# Recognizing a strand and its charged surroundings on a Mur ligase domain

A protein surface that mixes exposed backbone, small hydrophobic patches and charges of both signs poses a problem of balance. A binder must cover the nonpolar groups while supplying partners for the polar ones it takes out of water. Here the target is a Mur ligase C-terminal domain-containing protein from a Flavobacteriales bacterium, and the binder is a nanobody. All structures and binding effects described come from calculation rather than experiment.

Target sequence: MRATIQSIEKALDNKLVSARKENLQRLADIEHRLEFVATVDGVEYINDAKSTDVNSTWYSLDCLEGPVIWIASSCQFEEDYALLKEVDISNVKALIVLGEAKDEFVRRFDGRIELVTKVNTLTEAVSHAMIGSDKGDMVLFSPACSDYQNFRHYKEAGQQFRKAVREVQLINR

Starting nanobody: QVQLQESGGGLVQAGGSLRLSCAVSGIDVSEYVTYWYRQAPGKQRELVAIIMSSERNRYADSAKGRFTISRDNTKNTVYLQMDNLKPEDTAVYYCNAQEGVVNYWGQGTQVTVSS

A model of the two together, with the target as the first chain:
């Protein structure tokens, strides 16, 4: 009986993992949605600018199975960062917040992420990510915010992220 | 009232050394992540080094092997030891302390490296 319960739990875990992989494969060709941009010094840079709410960003973080440096946009609305408390973000080794960070947003990560940094531009964000990363890390730009206060549209944000990655490559040569 | 005051800049010959200090008052610097940035004329500000509250360090590639960031908690001061200086290190150097939403900047100190 206990083995049967454990077998059911294992099957559910495997099903969840398979669903993540299938979703990632389906999203691989969508511009600004888990879009691979470049590998720089063994670090992968991923554009997820289309994730303009907390649920979308949470799903993107959950799909990534290695150490992640997360670049988020600050959000003016209450948004429910309570969901992030219940999600395993142990793969997030650093958080970089673009723009004015809200106390409520940042406090959700107190004690969970040692390096939390505010920056004003995506160029600064990518530079901090490069300096804070190790080979095998992933840098994810996933705003978690529909309040485009730093950009007019998620496509503009994604384009600026790609540009920032190229600029940092050129500066660090 | 929180203040970050950089000092230790100046004119130095290429190959020389300088030690920058960021003296902090009004907060306990050991509870903050502290950054050194620099900005050369006509260029964007760039990150040089990080010291975390845990005292782990990170460096930009341009600084690795030549610069060392450190913190003295008894003096509430963060340092940047800069060795083997090159003319391209010429810039205004700024310290910045962050914790959560809190973000404090110093006024900067000029470093000039002549060939």
């Amino acid at each position: 009986m206990r083995a049967t319960i454990q077998s059911i739990e294992k099957a559910l875990d495997n099903k969840l993992v398979s669903a993540r992989k299938e979703n990632l494969q389906r999203l691989a060709d969508i511009e600004h949605r888990l879009e691979f941009v470049a590998t720089v010094d063994g670090v992968e840079y991923i554009n997820d600018a289309k994730s303009t709410d907390v649920n979308s960003t949470w799903y993107s973080l959950d799909c990534l199975e290695g150490p992640v440096i997360w670049i988020a946009s600050s959000c003016q609305f209450e948004e429910d960062y309570a969901l992030l408390k219940e999600v395993d973000i142990s793969n997030v080794k650093a958080l970089i917040v673009l723009g004015e960070a809200k106390d409520e947003f940042v406090r959700r990560f107190d004690g969970r992420i040692e390096l939390v940094t505010k920056v004003n531009t995506l160029t600064e964000a990518v530079s901090h990510a490069m300096i804070g990363s190790d080979k095998g890390d992933m840098v994810l730009f996933s705003p978690a915010c529909s309040d485009y206060q730093n950009f007019r549209h998620y496509k503009e944000a994604g384009q600026q992220f790609r540009k920032a990655v190229r600029e940092v490559q050129l500066i660090n040569r | 009232q929180v203040q970050l005051q950089e000092s230790g800049g100046g004119l130095v010959q290429a190959g020389g050394s300088l030690r920058l200090s960021c003296a902090v008052s009004g907060i306990d610097v050991s509870e903050y992540v502290t950054y050194w940035y620099r900005q050369a004329p006509g260029k964007q500000r760039e990150l040089v080094a990080i010291i975390m509250s845990s005292e782990r360090n990170r460096y930009a590639d341009s600084a690795k092997g030549r610069f060392t960031i450190s913190r003295d908690n008894t003096k509430n001061t963060v340092y940047l030891q800069m060795d083997n200086l090159k003319p391209e290190d010429t810039a205004v150097y700024y310290c910045n302390a962050q914790e959560g939403v809190v973000n404090y900047w110093g006024q900067g100190t000029q470093v000039t490296v002549s060939s």

Numbering is sequential along each chain and follows no antibody scheme. Residues belong to the binder unless marked as the target's.

The site centers on target strand L115–K118. At the start, Y35 hydrogen-bonds to target T117, and Q98 to the backbone of target K118. In CDR2, M52, S54 and R56 gather around target E114, while R58 pairs with target D134. Framework residues Y37, L47 and A60 cover the target helix bearing H128 and I131, and V101 in CDR3 lies against target D103 and V106. Each variant is made from, and compared with, the best design so far.

## 1. M52L

M52L is predicted to be very harmful. Methionine rests against target E114, and branched leucine may follow that surface less easily. The variant cannot be placed reliably on the target, so this remains conjecture.

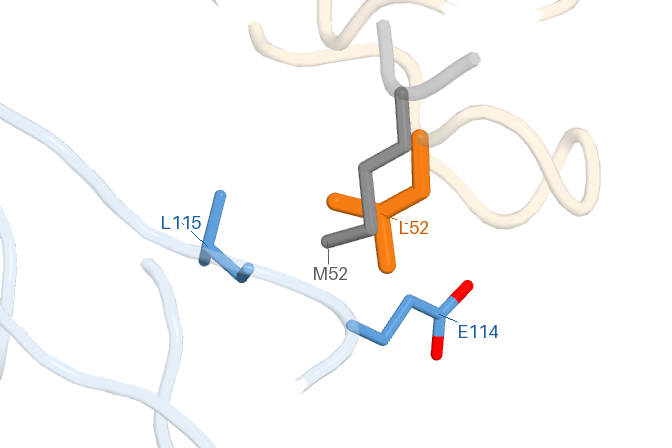
M52L beside target E114 and L115, with the old side chain gray, the new one orange and target residues blue. The close-ups each come from a single predicted structure, whose polar contacts are dashed; the description keeps to bonds found in a majority of the models.

## 2. Q98S and G100E

The calculation disfavors Q98S with G100E. No dependable complex emerges, and either mutation could be responsible. Serine may be too short to reach the backbone of target K118, while glutamate adds bulk and charge where glycine only grazes target V106 and K118.

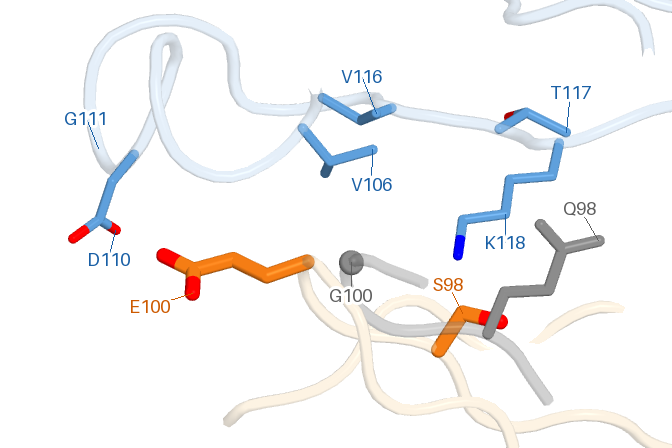
Q98S and G100E with target V106, D110 and V116–K118.

## 3. R56L

R56L is strongly disfavored by the calculation. Leucine cannot reproduce arginine's salt bridge to target E114, a likely cause of the loss, although the new binding geometry is uncertain.

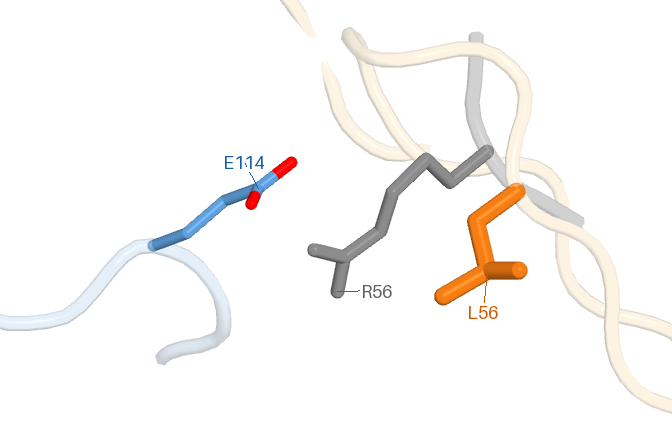
R56L beside target E114.

## 4. R58Y

R58Y is predicted to be harmful. Arginine forms a salt bridge with target D134 and a hydrogen bond to the backbone of target S133. Tyrosine's placement is unresolved, but a neutral ring cannot preserve the ion pair.

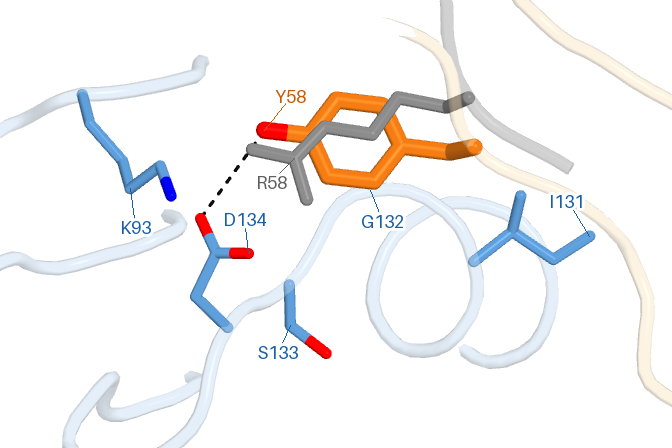
R58Y with target K93 and I131–D134.

## 5. S53K

S53K is predicted to be helpful, and this variant becomes the best design so far. Lysine, like serine, only brushes target E114, while R58 gains contact with target I131. Extra positive charge near the glutamate may contribute, though no new salt bridge appears.

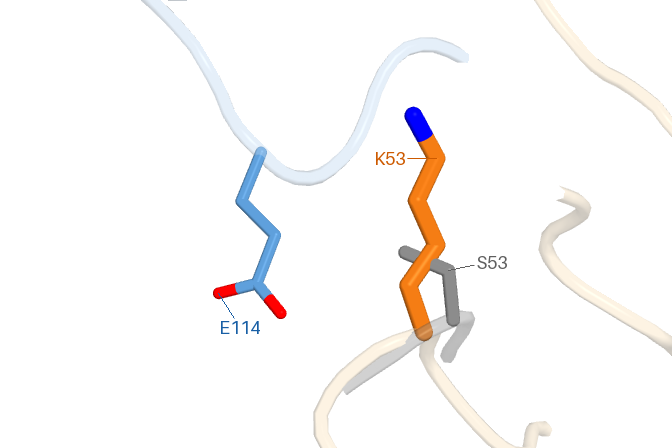
S53K beside target E114.

## 6. V33T and E99D

The calculation favors V33T with E99D, and both are carried forward. Threonine touches target L115 more lightly than valine does, and R58 loses its contact with target I131. E99 lies near the like charge of target D110, whereas the shorter aspartate has no persistent contact. Relief of repulsion is a plausible explanation, but neither mutation is tested alone.

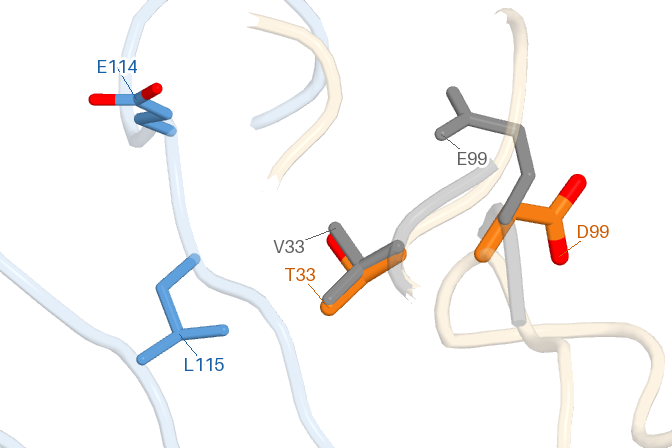
V33T and E99D, with target E114 and L115.

## 7. T33H and R58K

Together, T33H and R58K are predicted to be harmful. Histidine gains a hydrogen bond to the backbone of target E114 and lies against target L115. Lysine retains the salt bridge to target D134 and adds contact with target I131. These apparently sound contacts do not explain the result.

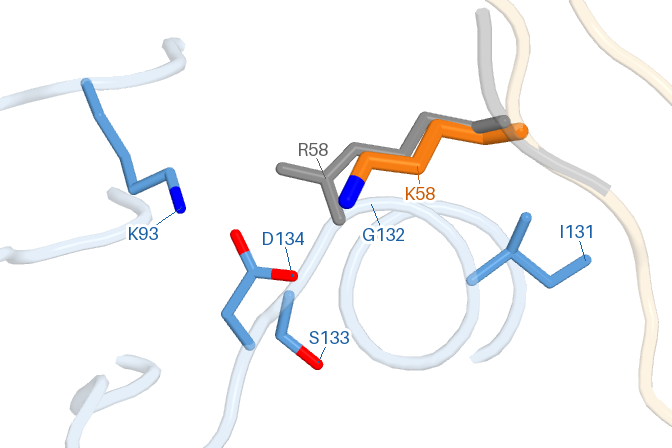
R58K with target K93 and I131–D134.

## 8. S54G and V101Y

S54G with V101Y is disfavored by the calculation. Tyrosine keeps valine's contacts with target D103 and V106 and hydrogen-bonds to target D110 and, through its backbone, target K118. Glycine, however, gives up serine's hydrogen bond to target E114 and may loosen CDR2, possibly outweighing those additions.

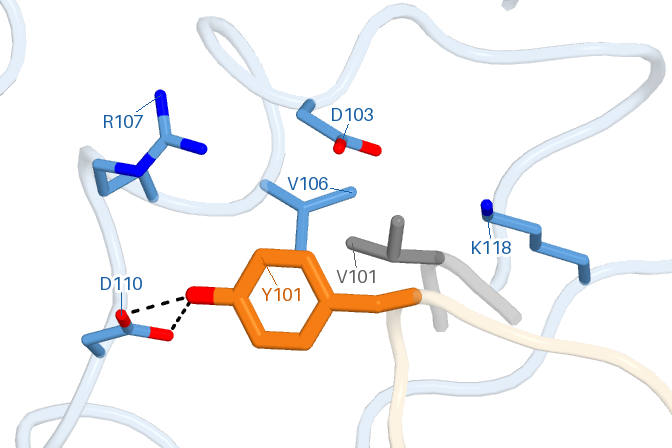
V101Y among target D103, V106, R107, D110 and K118.

## 9. Y35Q and R58F

The calculation strongly disfavors Y35Q with R58F. It yields no trustworthy arrangement of the complex. The pair removes both the aromatic ring against target T117 and the charge facing target D134, and either loss could matter.

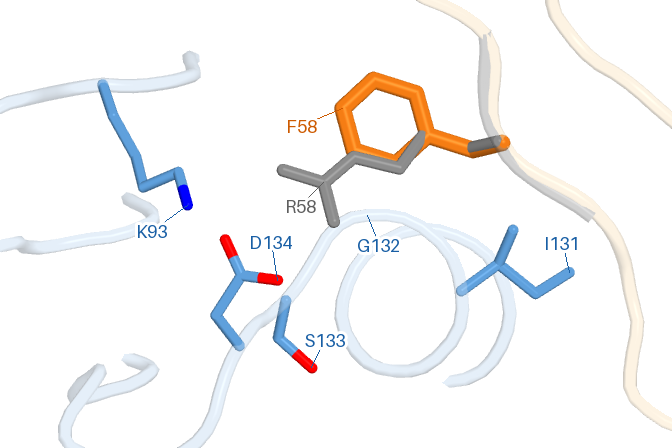
R58F with target K93 and I131–D134.

## 10. G100M

G100M is predicted to be harmful. Where glycine merely skims the surface, methionine lies against target F109, D110 and V116, but neighboring V101 loses contact with target V106. A side chain here may win its own contacts by displacing the loop.

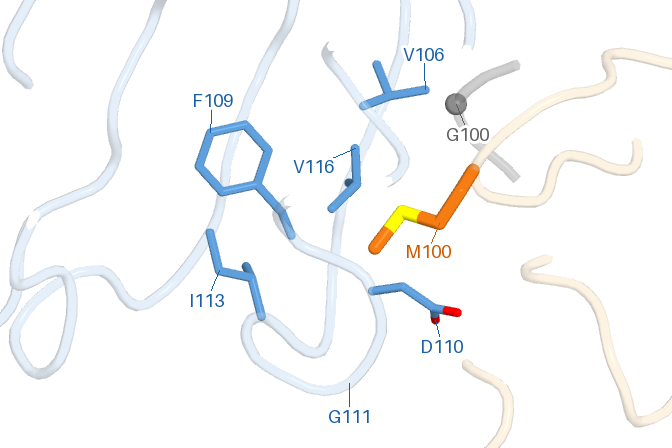
G100M among target V106, F109, D110 and V116.

## 11. R58H and G100A

The combination of R58H and G100A is disfavored by the calculation. Histidine hydrogen-bonds to the backbone of target I131, which I50 now also touches, but the salt bridge to target D134 disappears. Alanine meets target V106 and D110, while packing is lost between V101 and target V106 and between Y35 and target T117. Both the missing ion pair and the rearrangement may contribute.

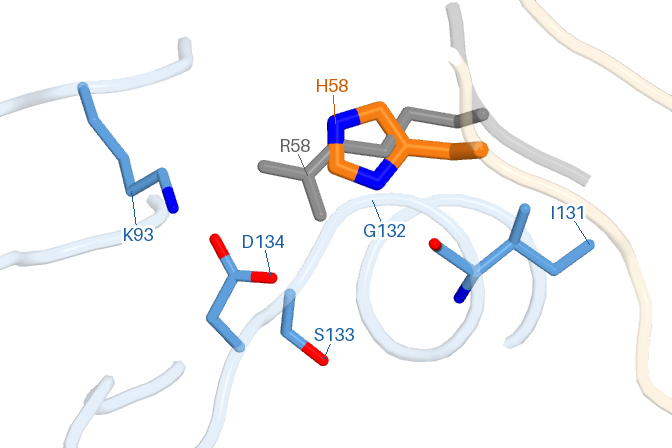
R58H with target K93 and I131–D134.

## 12. E55G

E55G is predicted to be harmless but brings no clear gain, and it is not kept. Neither residue holds a lasting contact with the target, consistent with a position outside the working interface.

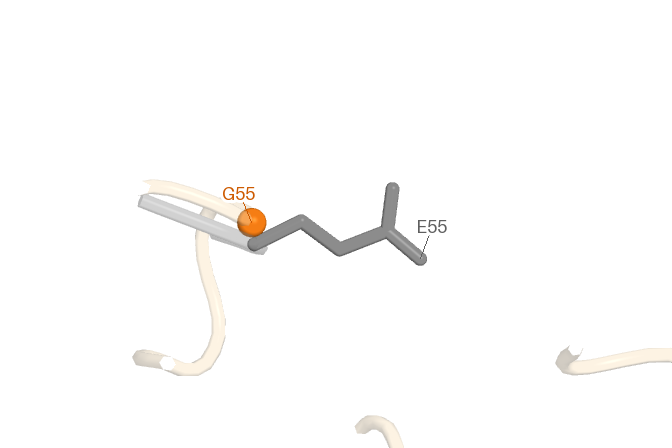
E55G, with no target residue close enough to draw.

## 13. Y35R and R56V

Y35R with R56V is predicted to be very harmful. R35 keeps a hydrogen bond to target T117 and, along with Q98, gains one to the backbone of target V116. The K53 backbone also bonds to target E114. Yet valine abandons the salt bridge to that glutamate, Q98 releases the backbone of target K118, and aromatic packing against target T117 and H128 is lost. The new bonds appear to be poor compensation.

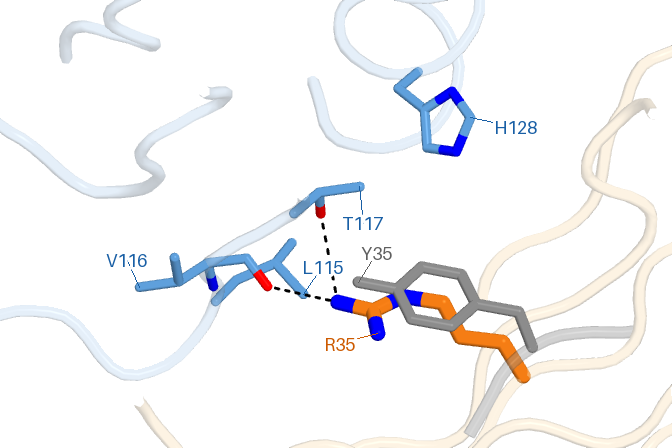
Y35R with target L115–T117 and H128.

## 14. D28T and N57T

The calculation favors D28T with N57T, and both join the best design so far. Neither position engages the target steadily before or after, although Q98 now rests against target T117. Any effect through loop shape or overall charge would be indirect, and the contacts do not settle the cause.

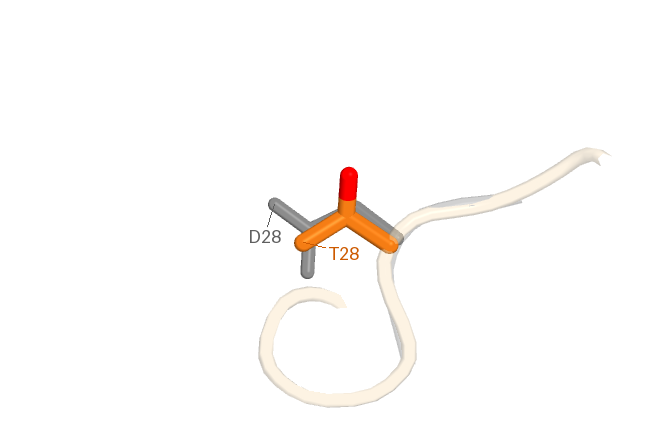
D28T, with no target residue close enough to draw.

## 15. R58Y

In this newer background, R58Y is again predicted to be harmful. Tyrosine lies against target I131 and G132 and hydrogen-bonds to target D134. That neutral bond seems an inadequate replacement for arginine's salt bridge and its bond to the backbone of target S133, even though arginine sits near positively charged target K93.

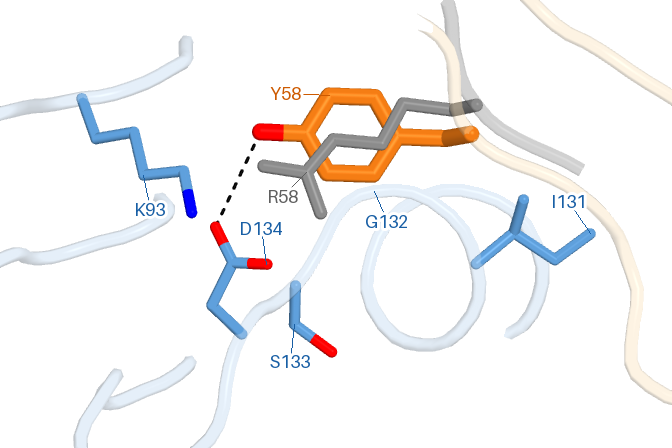
R58Y with target K93 and I131–D134.

## 16. M52L and G100A

M52L with G100A is disfavored by the calculation. Leucine keeps contact with target E114 and adds target L115, so its contacts reveal no obvious defect. Alanine reaches target D110 while V101 again parts from target V106, reinforcing the suspicion that a side chain at position 100 disturbs its neighbor.

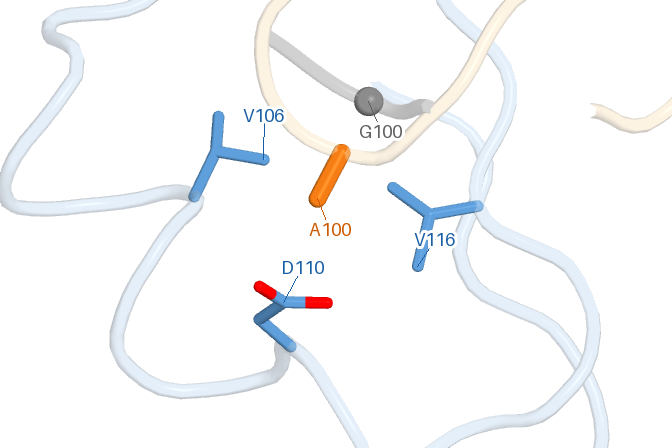
G100A with target V106, D110 and V116.

## 17. Q98R

Q98R is predicted to be severely harmful. Arginine retains the hydrogen bond to the backbone of target K118 and adds a salt bridge to target E124, while G100 gains a backbone bond to target V116. Meanwhile, Y35 shifts its packing from target T117 to target H128. The longer side chain may distort the center of the interface, though the contacts hardly explain so large a penalty.

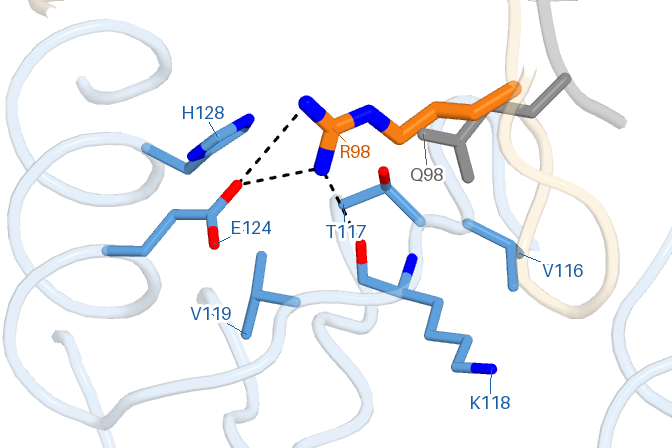
Q98R with target V116–V119, E124 and H128.

## 18. V101I

The calculation is essentially indifferent to V101I, so valine stays. Both residues lie against target D103, V106 and R107 and hydrogen-bond through their backbone to target K118. The extra carbon finds no new partner.

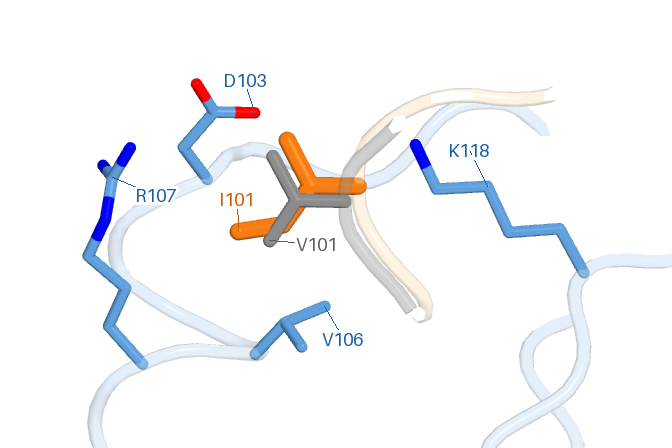
V101I among target D103, V106, R107 and K118.

## What this target wants from a binder

The best design overall carries D28T, V33T, S53K, N57T and E99D. The calculation strongly favors it over the start, with moderate confidence in its predicted interface.

Final nanobody: QVQLQESGGGLVQAGGSLRLSCAVSGITVSEYTTYWYRQAPGKQRELVAIIMKSERTRYADSAKGRFTISRDNTKNTVYLQMDNLKPEDTAVYYCNAQDGVVNYWGQGTQVTVSS

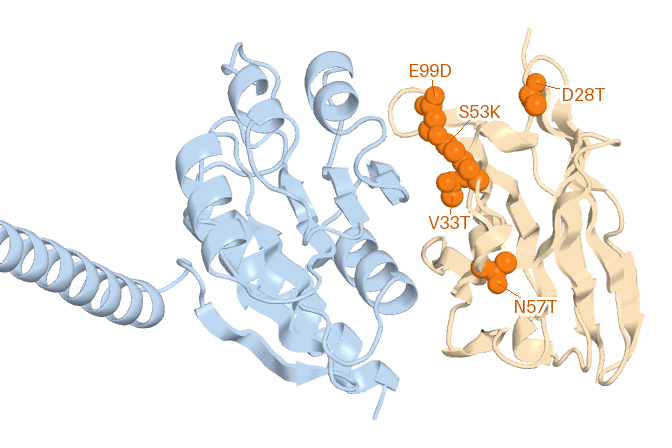
The final complex, with the target pale blue, the binder pale orange and side chains that differ from the start as orange spheres.

The predictions favor arginines at binder positions 56 and 58, facing target E114 and D134, with flexible M52 and the hydroxyl of S54 completing the surroundings of the glutamate. Along the strand, they favor aromatic, hydrogen-bonding Y35 against target T117 and neutral Q98 at the backbone of target K118. The evidence for S54 and Y35 comes only from paired mutations. In CDR3, glycine is preferred at 100, beside a branched aliphatic residue, valine or isoleucine, at 101. Y37, L47 and A60 cover target H128 and I131 in the model, but alternatives there are untested.

The calculations argue against neutralizing either arginine, placing leucine at 52 or arginine at 98, and adding a side chain at 100, even when new contacts appear. The favored mutations lie at the margins of the interface or beyond, and together they make the binder less negative while leaving its central contacts in place.